# Interface mutations in a minibinder against amidophosphoribosyltransferase

The target was amidophosphoribosyltransferase from Brumimicrobium.

Target sequence: MYLKAYLLMKSKLLKIGKQYFEGITSLIFPHFCVVCGSELNQKTEHLCFSCEEELHYTYFEKYEDYSIADQVFWGRLNIENVFALLYYEAGTSTKKILHHIKYSEGVDLAHFMGKMLARKLKNNPKFADIEVLLPVPIHSKKKFSRGYNQSLLIAKGVSEELGIPILDVLYRKRHDKSQTRKSKEERYENVKDKFALKKGALLGVKHVMIIDDVLTTGATLEFAARAVFEDDKNVKVSLGTLAVAH

Starting binder sequence: SQRAVYREMEKLNAAFLAALDRNADEDDRLAELDSGSSSDGRRDESSYSPQDLEASATYYSRMAPYRKQWRALQ

Predicted structure:
Amino acid sequence: MYLKAYLLMKSKLLKIGKQYFEGITSLIFPHFCVVCGSELNQKTEHLCFSCEEELHYTYFEKYEDYSIADQVFWGRLNIENVFALLYYEAGTSTKKILHHIKYSEGVDLAHFMGKMLARKLKNNPKFADIEVLLPVPIHSKKKFSRGYNQSLLIAKGVSEELGIPILDVLYRKRHDKSQTRKSKEERYENVKDKFALKKGALLGVKHVMIIDDVLTTGATLEFAARAVFEDDKNVKVSLGTLAVAH
Amino acid sequence: SQRAVYREMEKLNAAFLAALDRNADEDDRLAELDSGSSSDGRRDESSYSPQDLEASATYYSRMAPYRKQWRALQ
Repeated sequence: MYLKAYLLMKSKLLKIGKQYFEGITSLIFPHFCVVCGSELNQKTEHLCFSCEEELHYTYFEKYEDYSIADQVFWGRLNIENVFALLYYEAGTSTKKILHHIKYSEGVDLAHFMGKMLARKLKNNPKFADIEVLLPVPIHSKKKFSRGYNQSLLIAKGVSEELGIPILDVLYRKRHDKSQTRKSKEERYENVKDKFALKKGALLGVKHVMIIDDVLTTGATLEFAARAVFEDDKNVKVSLGTLAVAH
Repeated sequence: SQRAVYREMEKLNAAFLAALDRNADEDDRLAELDSGSSSDGRRDESSYSPQDLEASATYYSRMAPYRKQWRALQ
């Protein structure tokens, strides 16, 4: 009884101390809405209520049939479902968000946007049987300059909201080994983006979702999906992105 | 708590990926030692080693109850 009461009191005091500290630090080190620049009360926030409400959502989760995002892959690949959270248009809030994700302090924003993506997928029958999230790998040169993979961070937000594990098992083929091994023909052929899947990662998996930040021509997601189909032609592949350009 | 379950899922992920890496290294070592005892004319390009099958079966069988538990806590 005394040990239990002590532990409860210690936990309560730590919680009160944490709330007080967060209140003080927000007054000294303000946090701003990515879109409009208004001050935010919580470090975990990235958009004010108004800006979040006014984002150019696709509302594709409300479609019973296919959207324009699905149509990108018709005649190219057998993709199960394609989702995008936002429309991408020049001079919009979507562009500001994606720009901030690509540059400094984008780690928390990418994760936050992944949670928003996941909330649209939640309770949707089209996405209910996804077993694994596969983030699109970043090229090693971009990882060095940015310090993070935005698709992995988006996937972490989705994973935490939906309880779907991430397997970071897609990688870009052999660029580092080609440079150290001096094969001119292999380096020349690898001018195009190509992906491979870690052997054995998806054995027995029936449905995966590949995560990337933006759907434009679909080339990156197509090559990533081809790597999955080369491993198992029977697996269902869905695609999830923050934005679609159309 | 959902967070505690999710952390256990992350541990399973890390263990699985490590097992796949070890299996790939071992396959490379065995391939270097291969002196013609392989069934190279019969090998299906989609075939997997028993070690990869075991690692995958273990991971997915252990992950399924954690995912179920995670959903029940939501």

All structures and binding outcomes described here were computed, and none was measured.

## Aromatic and charged contacts

Engineered into the starting design, the Y59F/Y60G mutations were predicted to loosen binding greatly. On binder helix 2, Y59 had rested against target L167, while Y60 had contacted target V132 and V205 and hydrogen-bonded to the backbone of A201. The candidate could not be placed reliably on the target. Glycine removes the ring and tends to destabilize helices, making it the likelier cause, although neither mutation was tested alone.

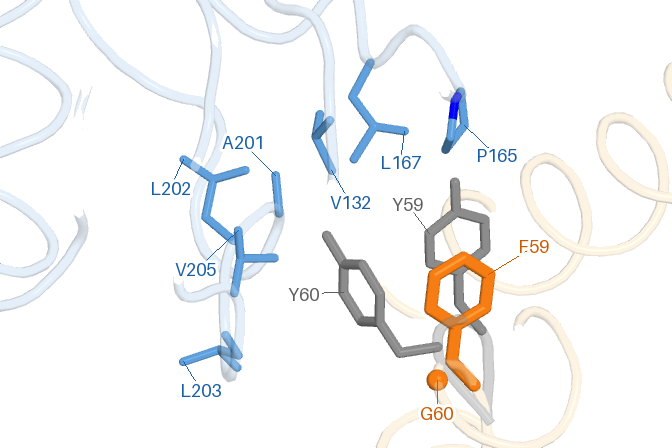
Y59F/Y60G laid onto the earlier design's pose, with old side chains in gray, new ones in orange and target residues, including V132, L167, A201 and V205, in blue. Dashes in these pictures mark polar contacts in a single prediction; the description keeps to bonds found in a majority of the models.

One would expect the F16Y/Y60F variant to bind far more weakly than the starting design, still the running best. F16 on binder helix 1 had lain against target L167 and A201. No dependable complex emerged, but the pair may have added a hydroxyl to a nonpolar contact while removing a useful one from binder Y60.

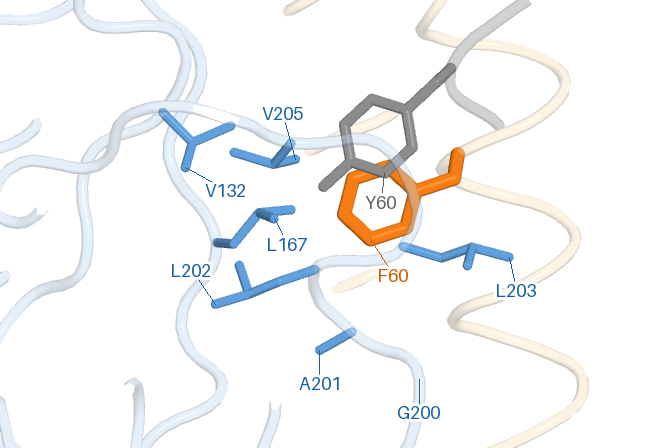
Y60F beside target V132, L167, A201 and V205.

Relative to the running best, Y48R/R67Y seemed to strongly disfavor complex formation in the model. Binder loop residue Y48 had covered target K199, G200 and L203 and hydrogen-bonded to D231. R67 on binder helix 2 had hydrogen-bonded to the target backbone at I130 and G163 and lain along I164 and P165. The candidate's placement was uncertain, and either substitution could have been responsible.

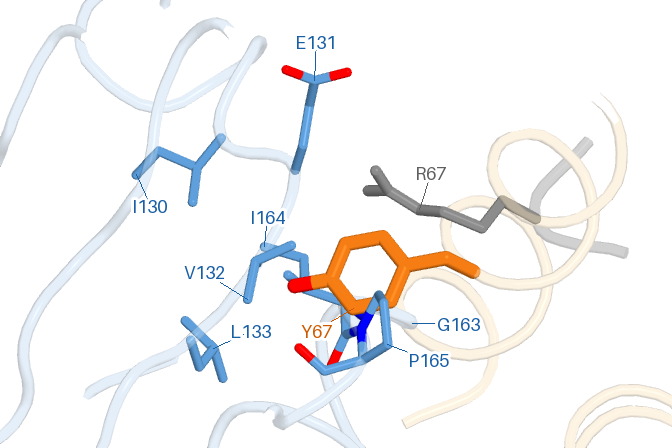
R67Y laid onto the earlier design's pose, near target I130, G163, I164 and P165.

## The loop and helix 2

The D34S mutation tightened predicted binding and was carried forward in a new running best. Neither aspartate nor serine at this binder loop position kept a steady contact with the target, although binder M9 gained one with target G163. An indirect effect on loop shape or charge was possible, but the local contacts did not explain the gain.

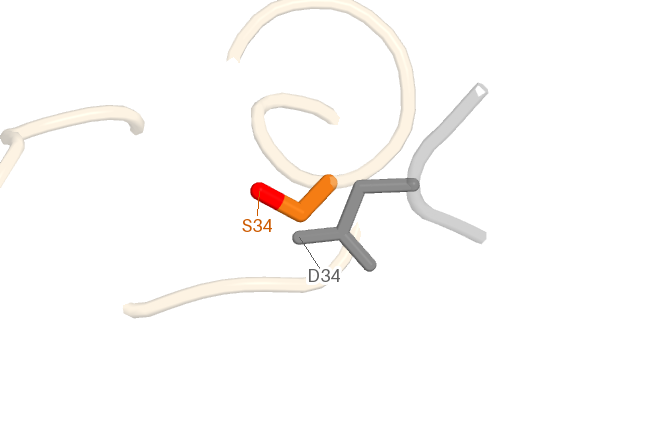
D34S, with the old binder laid onto the new pose and no target residue near enough to draw.

The R67E variant was expected to bind far more weakly than the running best, and its bound arrangement could not be established. Arginine can donate hydrogen bonds to backbone carbonyls such as those of target I130 and G163. Glutamate is shorter, negatively charged and unable to serve as that donor, which probably accounted for the loss.

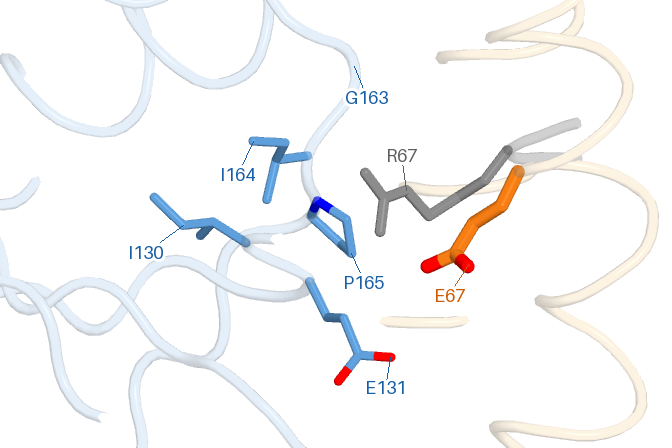
R67E with target I130, E131, G163, I164 and P165.

S56A appeared to disfavor the modelled complex relative to the running best. On binder helix 2, alanine touched target L203 just as serine had, while the contact between binder M9 and target G163 disappeared. The serine hydroxyl, which had bonded to the target L203 backbone in the starting design, may have mattered, but that bond was not evident in the running best.

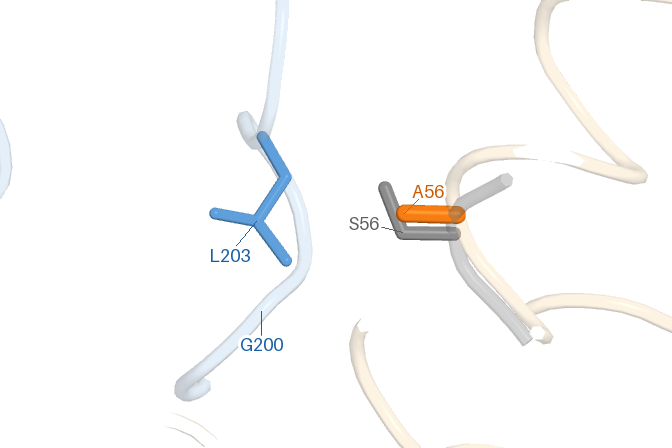
S56A next to target G200 and L203.

Introduced into the running best, S56Y sharply loosened predicted binding. The binder's small serine had sat against target L203, and the tyrosine candidate found no well-defined position on the target. A bulky ring probably did not fit so close to the target loop.

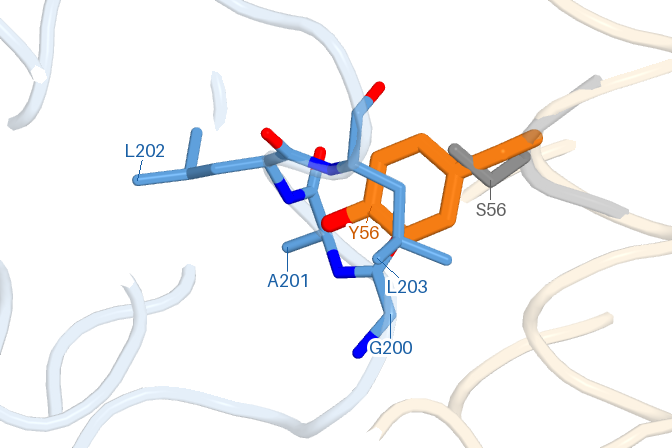
S56Y laid onto the earlier design's pose, alongside target G200, A201, L202 and L203.

One would expect S56T/Y60W to bind more weakly than the running best. Binder T56 exchanged the contact with target L203 for G200 and A201, hydrogen-bonding to the G200 backbone. Binder W60 retained tyrosine's contact with target V205 and its bond to A201, and also reached V132, P165 and L167. These broader contacts did not explain the decline, although the larger side chains may have strained the fit.

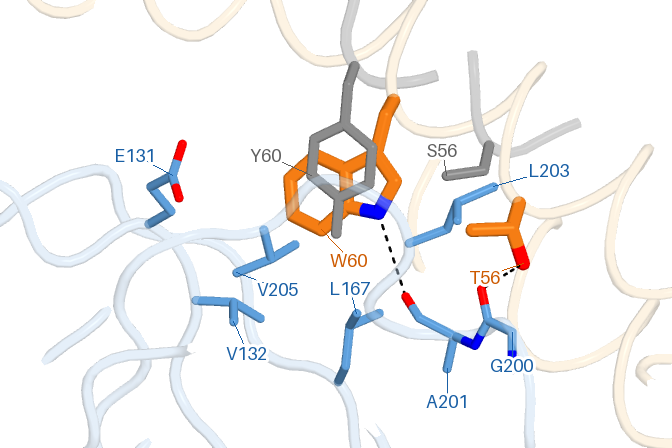
S56T/Y60W among target V132, L167, G200, A201, L203 and V205.

Relative to the running best, D44Y seemed to leave predicted complex formation unaffected and was not retained. Neither side chain at this binder loop position engaged the target consistently, so the ring apparently had little to contribute.

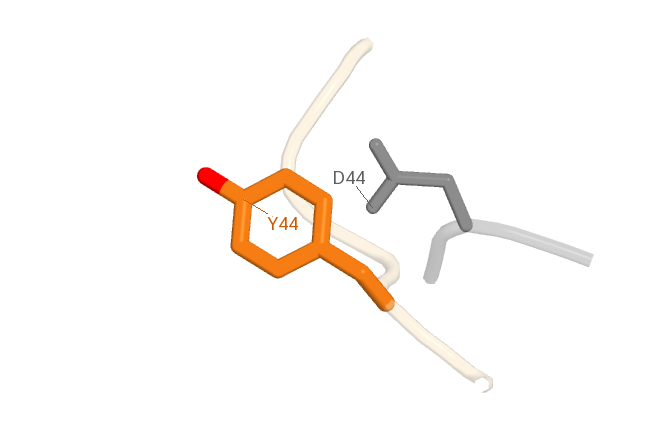
D44Y, with no target residue close enough to be shown.

The Y60I mutation loosened computed binding. Binder Y60 had hydrogen-bonded to the backbone of target A201 and leaned on V205, whereas isoleucine met G204 instead. A new contact between binder L17 and target K198 evidently did not compensate. Hydrophobicity alone thus seemed insufficient where tyrosine offered both reach and a hydrogen-bond donor.

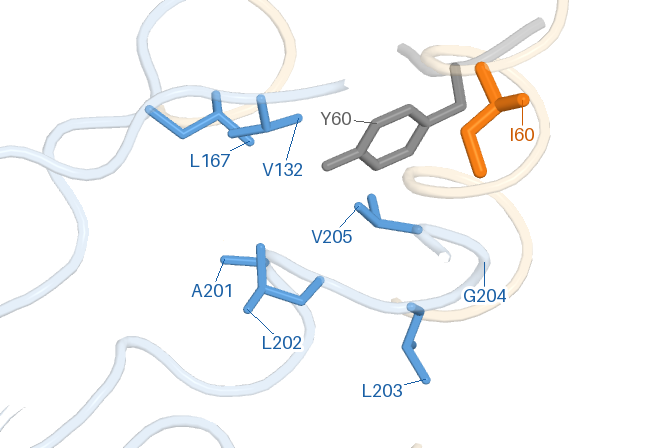
Y60I near target V132, A201, G204 and V205.

D52T appeared to favor complex formation in the model and joined D34S in the running best. On binder helix 2, aspartate had only grazed target K199, G200 and L203, and threonine likewise just brushed K199 and G200. Elsewhere, binder D27 and A31 settled against target K199 and binder D28 formed a salt bridge with it, while binder M9 lost target G163. The benefit may therefore have come from a closer approach of helix 1 to that lysine.

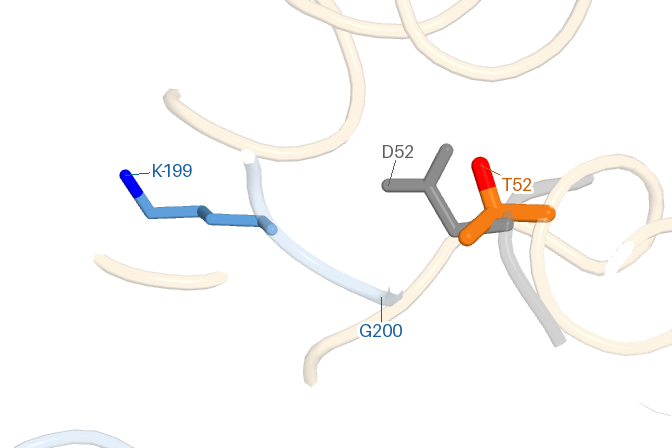
D52T beside target K199 and G200.

The W70F variant was expected to bind about as tightly as the running best and was not adopted. Late in binder helix 2, phenylalanine covered target E161, L162 and G163 as tryptophan had, suggesting that the smaller ring sufficed. Binder M9 regained target G163 and binder Q74 hydrogen-bonded to the backbone of target E161, without a net advantage.

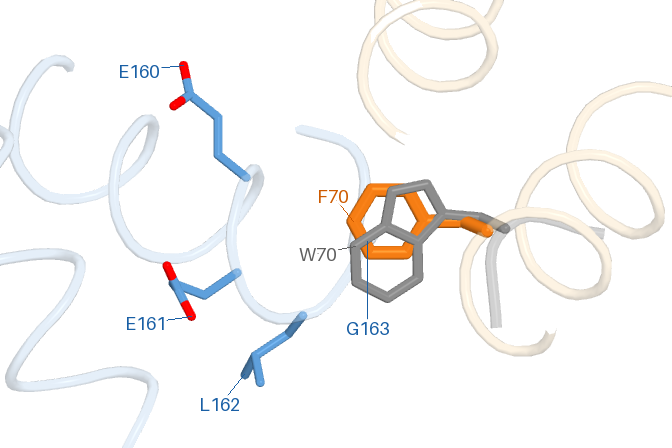
W70F with target E160, E161, L162 and G163.

## Helix 1 and surrounding contacts

Relative to the running best, D21N left modelled complex formation essentially unchanged and was set aside. The salt bridge from D21 on binder helix 1 to target K198 became a hydrogen bond. A neutral polar partner apparently served this lysine about as well as a charged one.

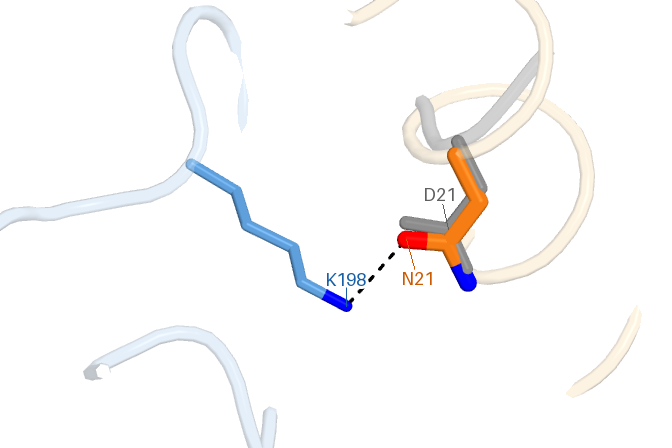
D21N and target K198.

Engineered into the running best, D27W/R67T greatly loosened predicted binding. Binder D27 had touched target K199, but tryptophan found no lasting partner. Binder T67 only skimmed target G163 and P165, without arginine's backbone hydrogen bonds. Binder A31 also lost target K199, and binder G41 lost a backbone bond to target K233, although binder S56 gained a bond to the target G200 backbone. The result fitted the other R67 replacements, but D27W may have contributed.

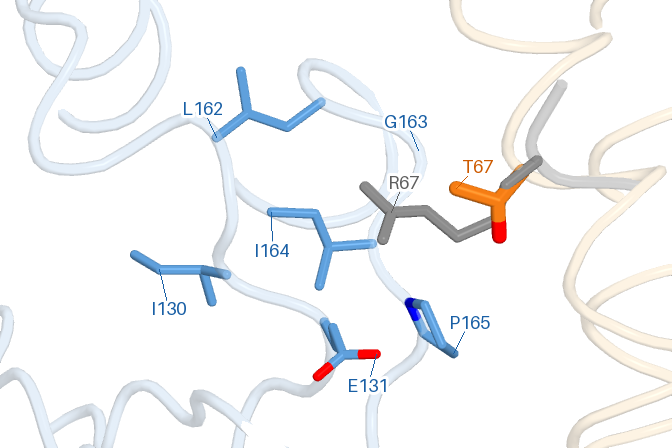
R67T near target I130, G163, I164 and P165.

One would expect the D28E variant to bind about as tightly as the running best. Either acid on binder helix 1 formed a salt bridge with target K199, whose flexible side chain presumably accommodated the extra length. Binder S56 gained a hydrogen bond to the backbone of target L203, but the running best kept D28.

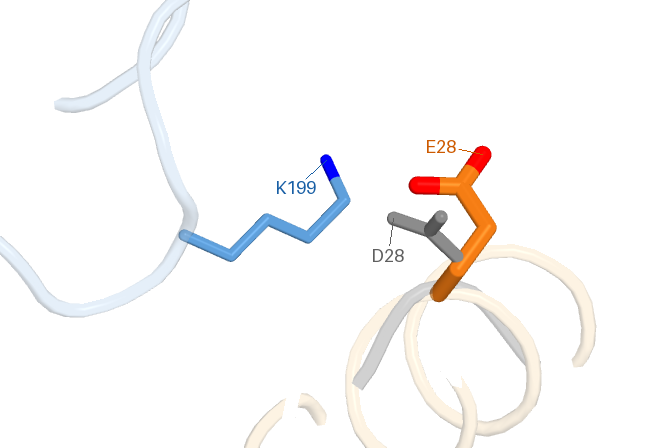
D28E and target K199.

L20H/R43N seemed to strongly disfavor the computed complex. L20 on binder helix 1 had nestled against target G200 and A201; histidine instead contacted K198 and A201 and hydrogen-bonded to the K199 backbone. Binder D28 lost its salt bridge to target K199, while binder S56 gained a bond to the target G200 backbone. Binder loop position 43 had only glancing contact with target E230 and D231 before and after. The polar ring at position 20 was therefore the more plausible cause, although it was not isolated.

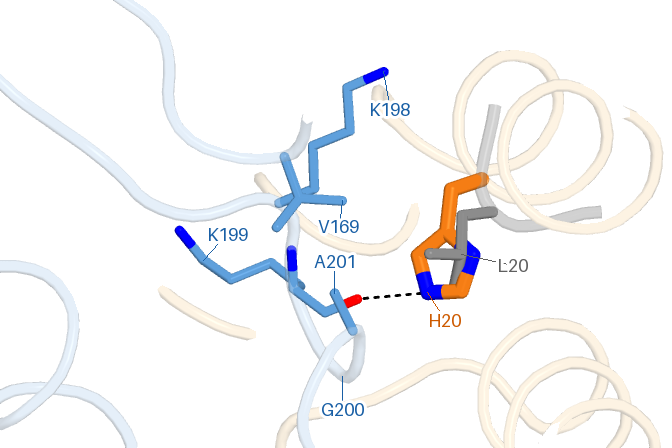
L20H among target V169, K198, K199, G200 and A201.

Added to the running best, N13T/S38L tightened predicted binding, and both mutations were kept. N13 on binder helix 1 had hydrogen-bonded to the backbone of target I166, whereas threonine only lightly touched P165, I166 and L167. Binder loop position 38 had no persistent target contact in either form, and binder R67 lost its contact with target P165. The contacts did not explain the improvement, and neither mutation could be credited separately.

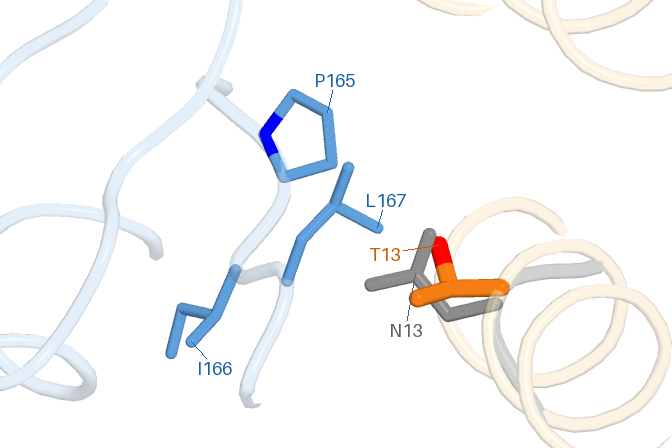
N13T beside target P165, I166 and L167.

The D28T variant was expected to bind about as tightly as the new running best and was not carried forward. Threonine on binder helix 1 gave up the salt bridge and scarcely reached target K199. That ion pair therefore appeared dispensable in this background, perhaps because exposed charges are already well solvated by water.

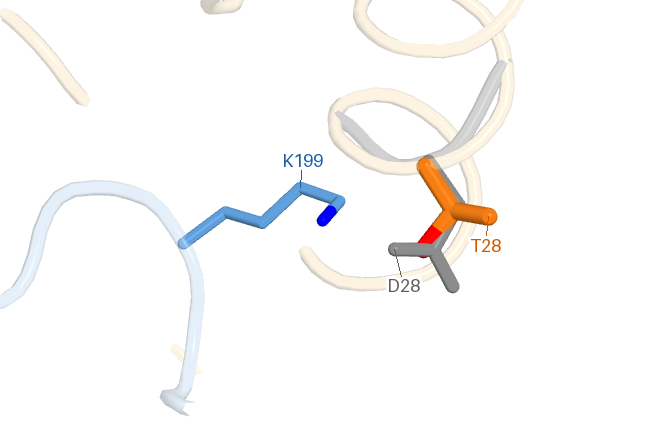
D28T and target K199.

## The whole interface

The best design overall carried N13T/D34S/S38L/D52T. It was predicted to bind far better than the starting design, and its interface was modelled with confidence.

Final binder sequence: SQRAVYREMEKLTAAFLAALDRNADEDDRLAELSSGSLSDGRRDESSYSPQTLEASATYYSRMAPYRKQWRALQ

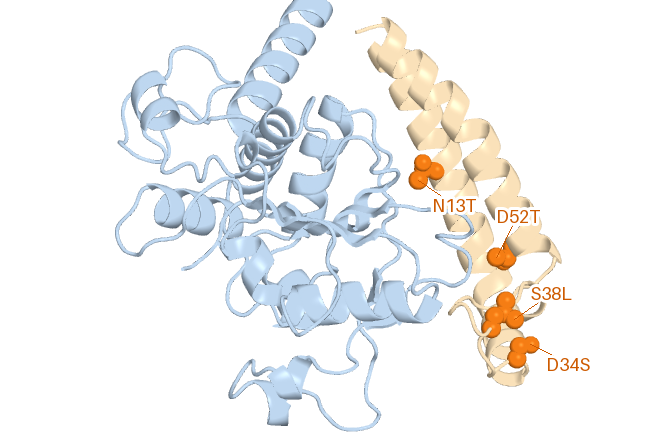
The whole final complex, with the target in pale blue, the binder in pale orange and side chains that differ from the start as orange spheres.

The predictions favored a binder that combined nonpolar packing with hydrogen bonds to the target's exposed backbone. Single mutations gave the clearest evidence on helix 2. Binder position 67 favored arginine, a long donor reaching target I130 and G163. Position 60 favored tyrosine, bonded to target A201 and resting on V205, and position 56 favored a small, polar serine beside target L203.

Binder F16, L20, Y48 and Y59 covered the target surface around L167 and K199 to L203. The predictions supported keeping these aromatic and aliphatic side chains, although each was changed only in a pair. Binder Y6, M9 and M63 met target S159, G163 and P165, respectively, and binder D40 to R43 engaged target D231 to N234, but none was tested alone.

The model tolerated either tryptophan or phenylalanine at binder position 70, aspartate or asparagine at 21, and an acid or threonine at 28. It favored S34, T52 and the T13/L38 pair despite their minimal direct contact. It disfavored replacing R67 or Y60, placing bulk at position 56 and, less certainly, introducing polar groups at positions 16 and 20. Additional contacts alone were no assurance of tighter predicted binding.